Changing a minibinder against a Chlorella MD-2-related protein

The starting design was a 73-residue minibinder with three helices. It lay against the strands and neighboring loops of its target, an MD-2-related lipid-recognition domain-containing protein from Chlorella. All structures and binding outcomes here came from computed models of the pair, and none was measured.

Target sequence: MTAANNKVVATLLLAALLALHPATADWRTCDEGEFDVTGGDVEPYPVRAGEEVVFHVNVTSGAPITGGLLEVWVDYLGFHVYSSQGDLCEAVACPLAAGTHTLTFRQSLPKVAPPGPYLGVFQARNQGGILLFCIDINFRIAVWPA

Starting binder: NREEKLKKLRKENKKIFKEHKEEIEEFFEEYREEIEELFKDPNMDKEGAAKMYLHYLFLKKNGISADEYEKLV

Co-folded model of the target and the binder:
């Protein structure tokens, strides 16, 4: 192969590798709350069993958060496997001023979490029960190491 | 519609368990301590987690990735 052909081959291989790379986690709003959900992300991605995973949720709020409830659900292939409820202010630093924020939720995964597609749902309500946000995050746990 | 989907999945789990009992028991014995610790977590849905492992083992035995199965369901 000539030098020009090597550059073309390298470019095609890079494009093929980019096409084969798994997409980032998909996200969408699951219900209309008082905050605008503007992004969702998971790191590391793909997620590895037995390690910490960090979920980022970007929101724009028109009102401060002074308290509330955070609910988390996790499904594997449509099977409900995990749910928790907790003080929203343990996950965010309250009071949280109105504005644009990235909310961070950390989870340690069991070493025996099977590989494959998962759905995580994060839903927050204020003290009055008003929905602040609801986000679906589709993520993947990587195949277990050999 | 969700209730119908859950009912169908429950039927499939029972069928998988009956057909692959020995392999399922071997998997749970190999990872017994880790799975027992996981099932102590009150936030785990024990029935759902059992279904998760049964489906994972079924797919693995048949060479079907969970991604391929998700597209079929």
């Amino acid at each position: 192969m000539t030098a020009a052909n090597n550059k073309v081959v390298a470019t095609l291989l890079l494009a093929a590798l980019l096409a084969l790379h798994p997409a980032t986690a998909d996200w969408r709003t699951c219900d209309e709350g008082e905050f605008d959900v503007t992004g969702g992300d998971v790191e590391p991605y793909p997620v590895r069993a037995g390690e910490e995973v960090v979920f980022h949720v970007n929101v724009t709020s028109g009102a401060p958060i002074t308290g509330g409830l955070l609910e988390v659900w996790v499904d594997y292939l449509g099977f409900h496997v995990y749910s928790s409820q907790g003080d929203l202010c343990e996950a965010v630093a309250c009071p949280l001023a109105a504005g644009t924020h990235t909310l961070t939720f950390r989870q340690s995964l069991p070493k025996v979490a099977p590989p494959g597609p998962y759905l995580g749902v994060f839903q927050a309500r204020n003290q009055g029960g008003i929905l602040l946000f609801c986000i679906d995050i589709n993520f993947r746990i990587a195949v277990w190491p050999a | 519609n969700r209730e119908e989907k859950l009912k169908k999945l429950r039927k499939e789990n029972k069928k998988i368990f009956k057909e692959h009992k020995e392999e399922i028991e071997e998997f749970f014995e190999e990872y017994r301590e880790e799975i027992e610790e996981l099932f102590k977590d009150p936030n785990m849905d024990k029935e759902g987690a059992a279904k998760m492992y049964l489906h994972y083992l079924f797919l693995k035995k048949n060479g079907i990735s969970a991604d391929e199965y998700e597209k079929l369901v």

The binder's loop after helix 1 ran along a target strand, where N43 and D45 formed backbone hydrogen bonds with target S83 and V81, respectively. Helix 2 covered a largely nonpolar patch made of target Y76, F79, V81, V112, P114 and P115. Helix 1 reached target F79, P110, V112 and W144, while helix 3 met target L77, P117 and R140.

The first variant made A66->P and E70->D in helix 3. A66 had rested on target P117, and E70 on target L77 and P117. With these changes, the starting design was predicted to be outperformed as a binder, and both were carried forward. P66 lay against target G116, while the shorter D70 kept the glutamate's partners. Proline's rigid ring may have suited this target loop, though neither change was tested alone.

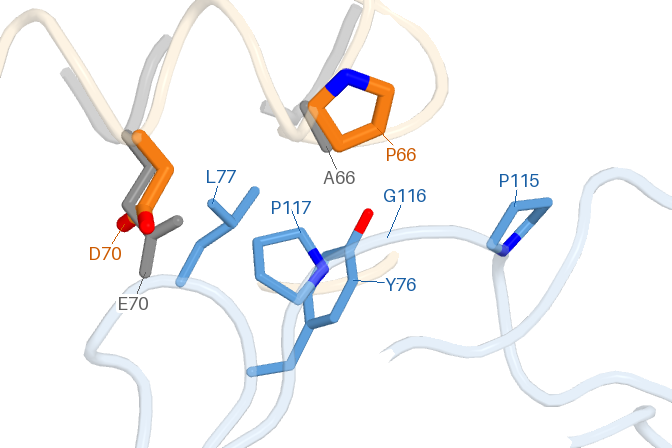
A66->P and E70->D beside target L77, G116 and P117, with old side chains gray, new ones orange and target residues blue. Only one of the repeated predictions is pictured each time, with dashes for its possible hydrogen bonds; only those that persist from model to model count as bonds in the text.

Next came N43->Q, M52->F and D70->L. Loop residue N43 had lain along target Y82, S83 and S84, M52 in helix 2 among target Y76, V81 and P114, and D70 against target L77 and P117. Predicted affinity sank far below the best design so far. Q43 kept the backbone bond and F52 added target F79, but helix 1 traded contacts, with F27 and Y31 leaving target W144. A rigid ring may have fitted less well than flexible methionine.

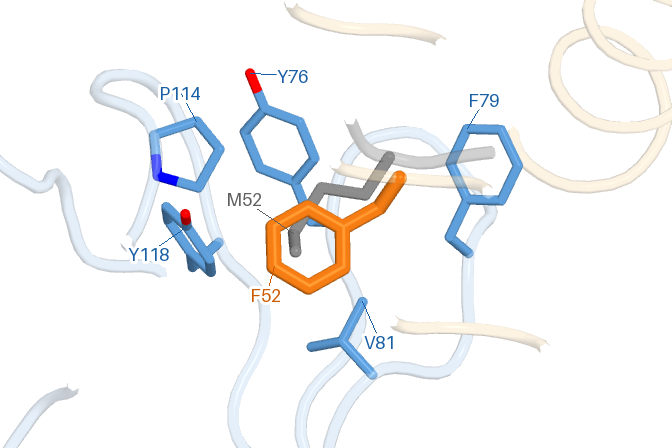
M52->F among target Y76, F79, V81 and P114.

Another variant combined D41->L in the loop, A49->T in helix 2 and P66->A. D41 had grazed target Y82, A49 had grazed target H80 and V81, and P66 had rested on target G116. The prediction was a large improvement, making this the best design so far. L41 met target P110, T49 hydrogen-bonded to the backbone of target V81, and A66 made only light contact. In helix 1, R2, L9 and R10 gained target D136, L77 and D75, respectively, while F27 and Y31 lost contacts. Nonpolar packing, the new bond and the altered helix contacts could each have helped.

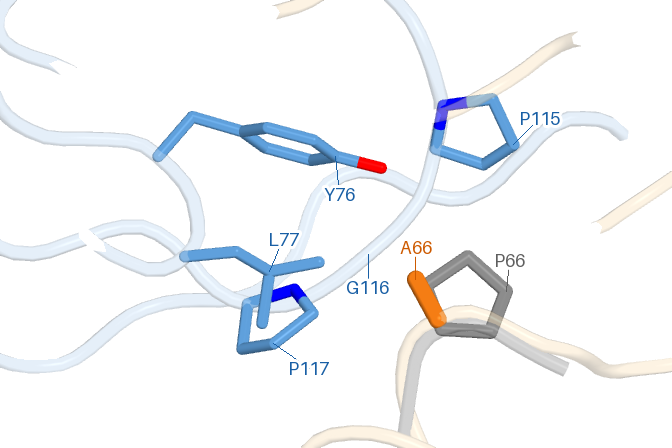
P66->A near target P115, G116 and P117.

K51->P and Y56->S both fell in helix 2, where K51 had leaned on target F79 and Y56 on target P114 and P115. If they went ahead, the best design so far was expected to remain much the better binder. The variant could not be placed reliably on the target. Proline tends to disrupt a helix, and serine offers little surface to proline rings, so either could have been responsible.

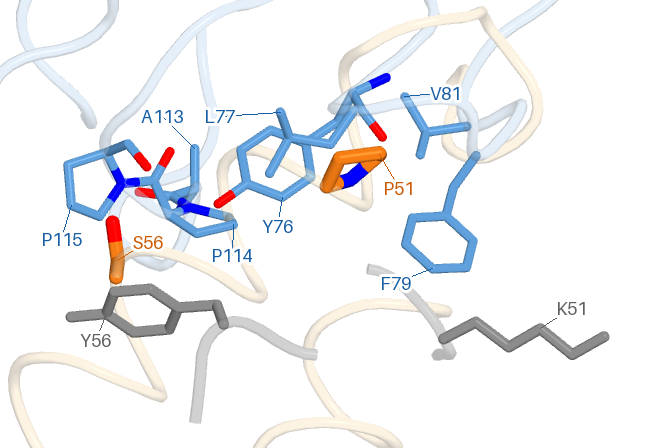
K51->P and Y56->S near target F79, P114 and P115, with the variant laid onto the earlier design's pose.

L41->D, M44->F and D70->K were tried together. L41 had touched target P110, its loop neighbor M44 target Y82, and D70 target L77 and P117. Computed affinity fell far below the best design so far. D41 left target P110, F44 reached it, and K70 hydrogen-bonded to target N138, while R2 and R10 lost contacts. The bulkier loop residue, or a positive charge near target R140, may have outweighed the gains.

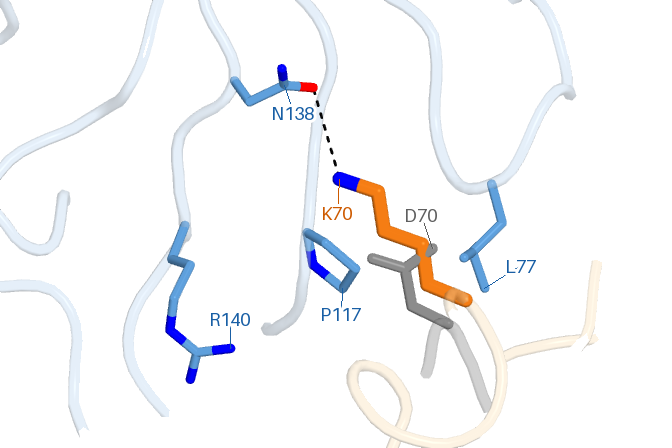
D70->K with target L77, P117, N138 and R140.

The next changes were L6->M and E37->S in helix 1, with D67->E in helix 3. L6 had brushed target D75 and G78, E37 had touched target V112, and D67 had formed a salt bridge with target R140. Modeled binding showed essentially no change, and the best design so far stayed. M6 settled against target D75 and G78, S37 had no stable partner, and the salt bridges from binder positions 10 and 67 disappeared. Those charge pairs seemed dispensable, unless the new packing compensated.

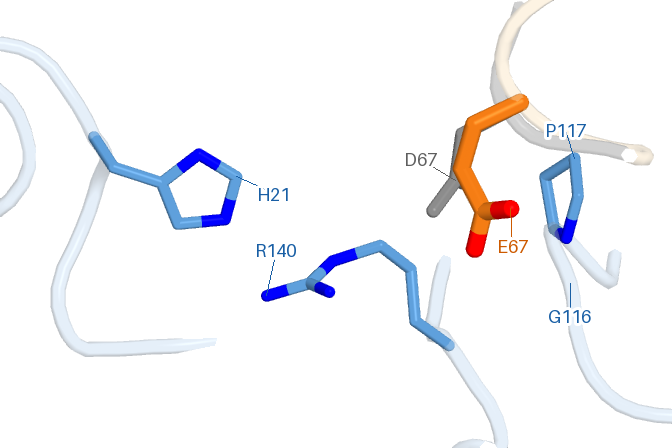
D67->E near target G116, P117 and R140.

Y53->M and Y56->F replaced tyrosines in helix 2. Y53 had covered target V112 and P114, and Y56 target P114 and P115. With both made, the best design so far was predicted to be the stronger binder by far. M53 kept only target P114, while F56 kept its partners and added target W144. Losing the ring at 53 or the hydroxyl at 56 could explain the cost.

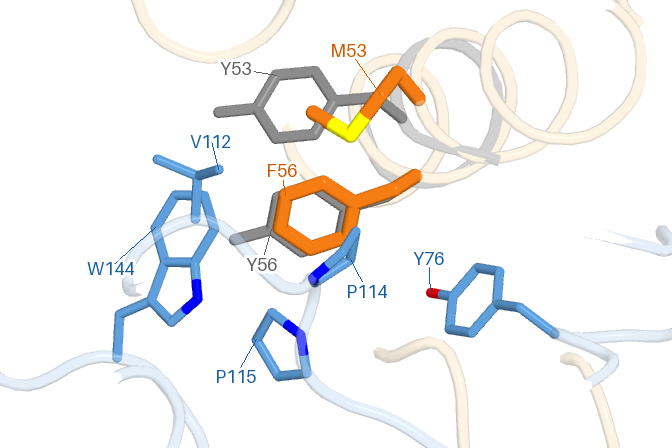
Y53->M and Y56->F beside target V112, P114, P115 and W144.

M44->Y and K51->Y introduced tyrosines where M44 had met target Y82 and K51 target F79. The variant's predicted affinity dropped below the best design so far. Both contacts survived and Y44 added target P110, but T49 lost its hydrogen bond to target V81. As with phenylalanine earlier, a ring at 44 may have disturbed how the loop sat along the strand.

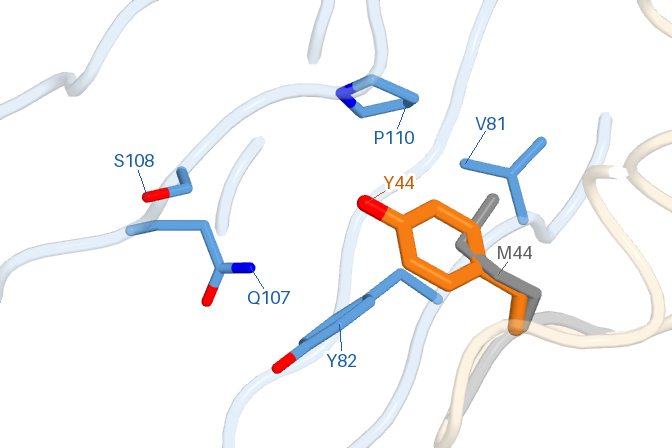
M44->Y near target V81, Y82 and P110.

N43->Q was then paired with M52->Y. N43 had bonded to the backbone of target S83, and M52 had nestled among target Y76, V81, P114 and Y118. The computed result was a large regression from the best design so far, with no trustworthy binding arrangement. This echoed the earlier pairing of Q43 with an aromatic at 52. Crowding at 52 was plausible, but could not be separated from the glutamine's effect.

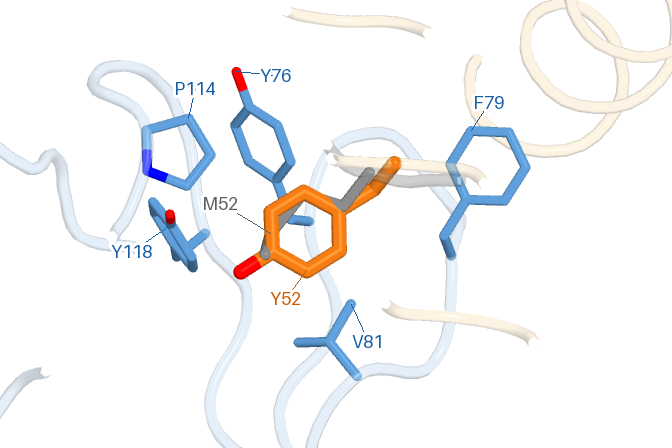
M52->Y with target Y76, V81, P114 and Y118.

Another variant carried D45->M, G48->W and H55->I. D45 had lain against target H80 and bonded to the backbone of target V81. In helix 2, G48 had skimmed target F79, H80 and V81, and H55 had touched target F79. Given these changes, the best design so far was expected to bind far better. No dependable placement emerged. The likeliest inference was that tryptophan could not fit where glycine had let the helix approach the strand.

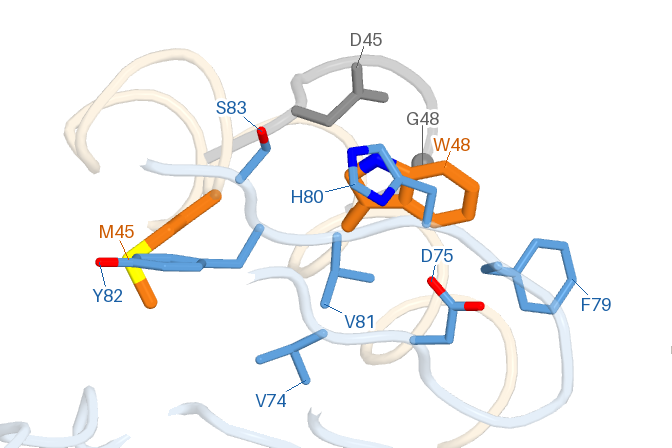
D45->M and G48->W near target F79, H80 and V81, with the variant laid onto the earlier design's pose.

K51->E, Y53->R and H55->R altered the charges on helix 2. K51 and H55 had flanked target F79, and Y53 had covered target V112 and P114. Predicted affinity ended far below the best design so far, and the binder's position was too uncertain to read contacts. The new charged groups probably suited this nonpolar patch poorly, since it offered little to replace the water they would shed.

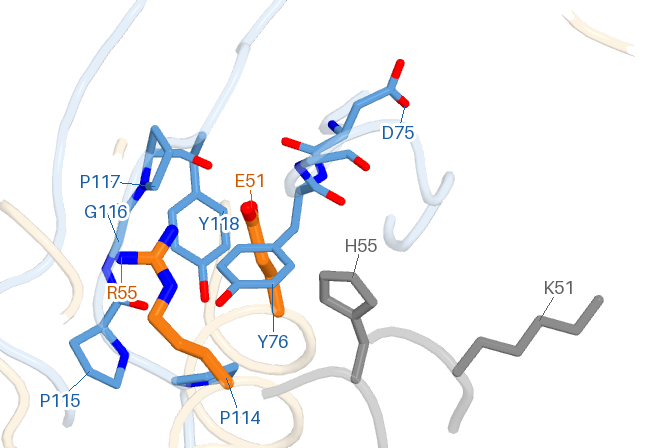
K51->E and H55->R near target Y76, L77 and P114, with the variant laid onto the earlier design's pose.

R2->H, L9->G and A66->F came next. R2 had touched target L119 and formed a salt bridge with target D136, L9 had rested on target L77, and A66 had lightly met the target loop around G116. Modeled binding regressed sharply from the best design so far. H2 and G9 had no lasting contacts, F66 pressed on target L77 and P115 through P117, and the binder shifted. Lost helix 1 anchors, a wedging phenylalanine or both may have moved it.

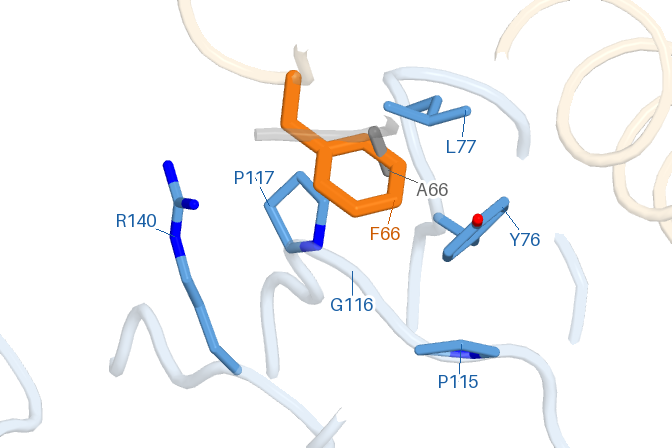
A66->F beside target L77, P115, G116 and P117.

A related variant made R2->F, N43->D and A66->F. R2 had paired with target D136, N43 had followed target Y82 through S84, and A66 had sat loosely by target G116. If these went ahead, the best design so far was predicted to stay far ahead as a binder. D43 kept the strand contacts and F66 met target P115 through P117, but F2 found no stable partner and the binder shifted again. This suggested that removing R2 or enlarging position 66 was costly, without distinguishing them.

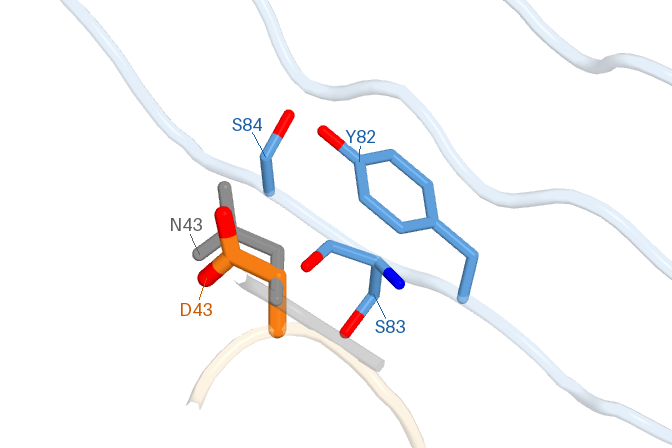
N43->D along target Y82, S83 and S84.

L6->I, E34->R and H55->F followed. L6 had been just within reach of target D75 and G78, and E34, also in helix 1, of target V112. H55 had rested on target F79. Expected affinity stayed about level with the best design so far, which was retained. I6 brushed target L119, R34 had no regular partner, and F55 touched target L77 as well as F79. Position 55 apparently accepted a nonpolar ring, and the helix 1 sites seemed peripheral.

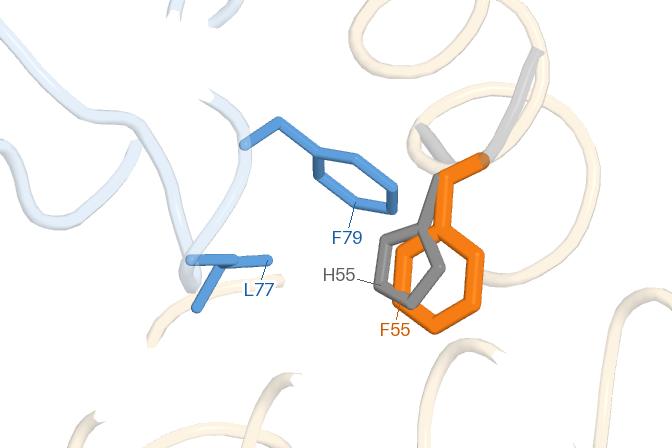
H55->F beside target L77 and F79, with the old binder laid onto the new pose.

T49->A, H55->L and A66->P were made together. T49 had hydrogen-bonded to target V81, H55 had touched target F79, and A66 had grazed the target loop around G116. The prediction was an improvement, and this became the best design so far. A49 gave up the bond, but L55 spanned target L77 and F79, P66 lay on target P115 and G116, and Y53 and Y56 reached target W144. Broader nonpolar packing probably outweighed the lost bond, though no single change could be credited.

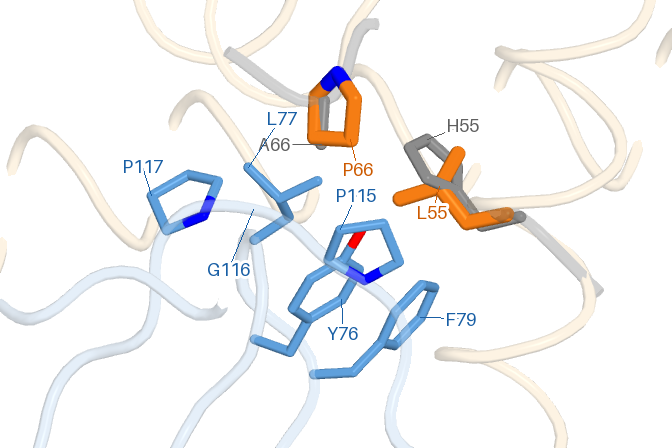
A66->P and H55->L with target L77, F79, P115 and G116.

The next variant carried F17->L, N43->Q and Y56->N. F17 in helix 1 had touched target F79, N43 target Y82 through S84, and Y56 target P114, P115 and W144. With these in place, the best design so far was predicted to bind much more strongly. L17 kept its contact and Q43 its backbone bond. N56 hydrogen-bonded to target Y76 but lost target P115 and W144. A small amide was probably a poor substitute for the ring, although Q43 was again a suspect.

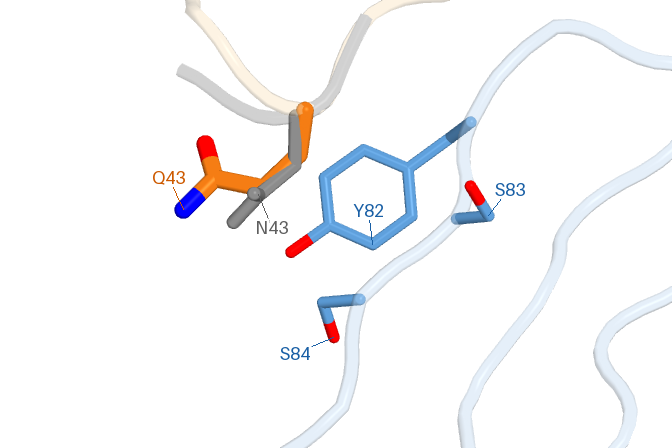
N43->Q along target Y82, S83 and S84.

L6->N and L55->T exchanged leucines for polar residues. L6 had skimmed target D75 and G78, and L55 had spanned target L77 and F79. Computed affinity remained roughly level with the best design so far, and the changes were not kept. N6 made only glancing contact, T55 held target F79 alone, and R10 lost its bonds to target D75 and G78. Neither those bonds nor the longer reach at 55 appeared essential.

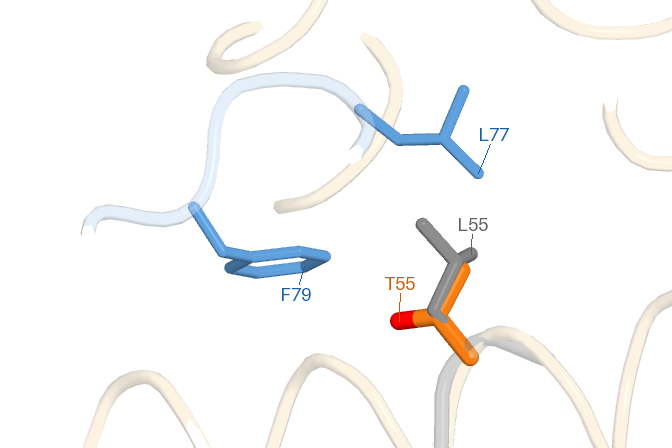
L55->T beside target L77 and F79.

L41->D, P66->A and D70->Y were also combined. L41 had rested on target P110, P66 on target P115 and G116, and D70 on target L77 and P117. The prediction was no real change, so the best design so far stood. D41 and A66 touched the target only faintly, while Y70 kept the aspartate's partners. Either L41 and P66 contributed little here, or the tyrosine's broader surface made up for them.

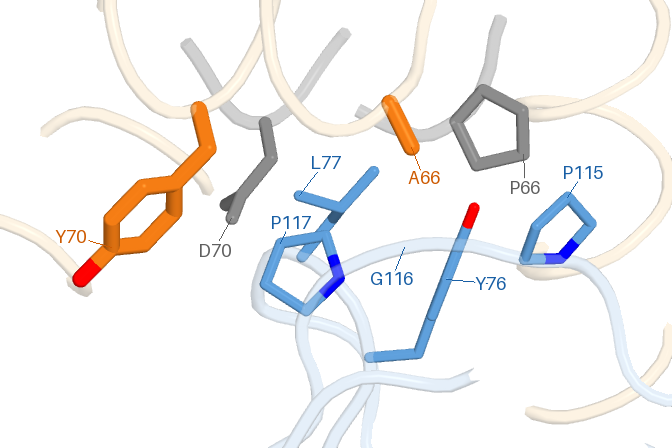
P66->A and D70->Y near target L77, P115, G116 and P117.

The best design overall came from the T49->A, H55->L and A66->P variant. It differed from the start by D41->L, H55->L, A66->P and E70->D, and was predicted to bind far better, with a confidently modeled interface.

Final binder: NREEKLKKLRKENKKIFKEHKEEIEEFFEEYREEIEELFKLPNMDKEGAAKMYLLYLFLKKNGISPDEYDKLV

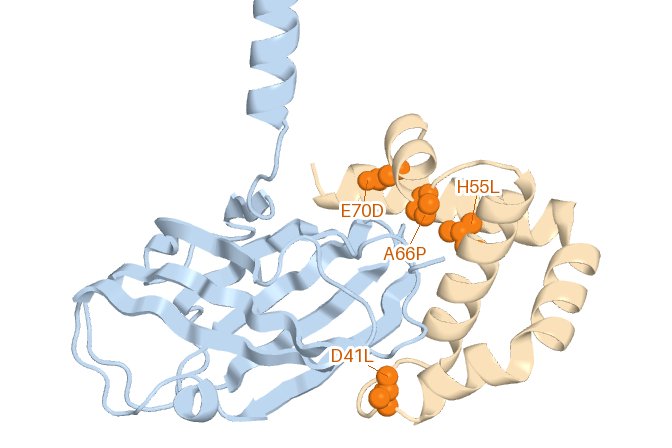
The whole final complex, with the target pale blue, the binder pale orange and side chains that differ from the start as orange spheres.

Overall, the predictions favored a binder that paired its loop backbone with target V81 and S83 and covered the adjacent nonpolar patch with helix 2. In the loop, they favored N43, flexible M44 and D45. In helix 2, they favored tiny G48, K51 against target F79, pliable M52, and tyrosines at 53 and 56 over target V112, P114, P115 and W144. Helix 1 did best with R2 beside target D136 and nonpolar L9 and F17 on target L77 and F79. There was more freedom at binder position 55, where leucine, phenylalanine and threonine all served, at 66, which took alanine or proline, and at 6, 41, 49 and 70.

The predictions disfavored variants with glutamine at binder position 43, aromatics at 44, 48, 52 or 66, proline or new charges on the contact face of helix 2, or replacements for R2, Y53 or Y56. Because the changes always came in groups, each of these preferences remained an inference.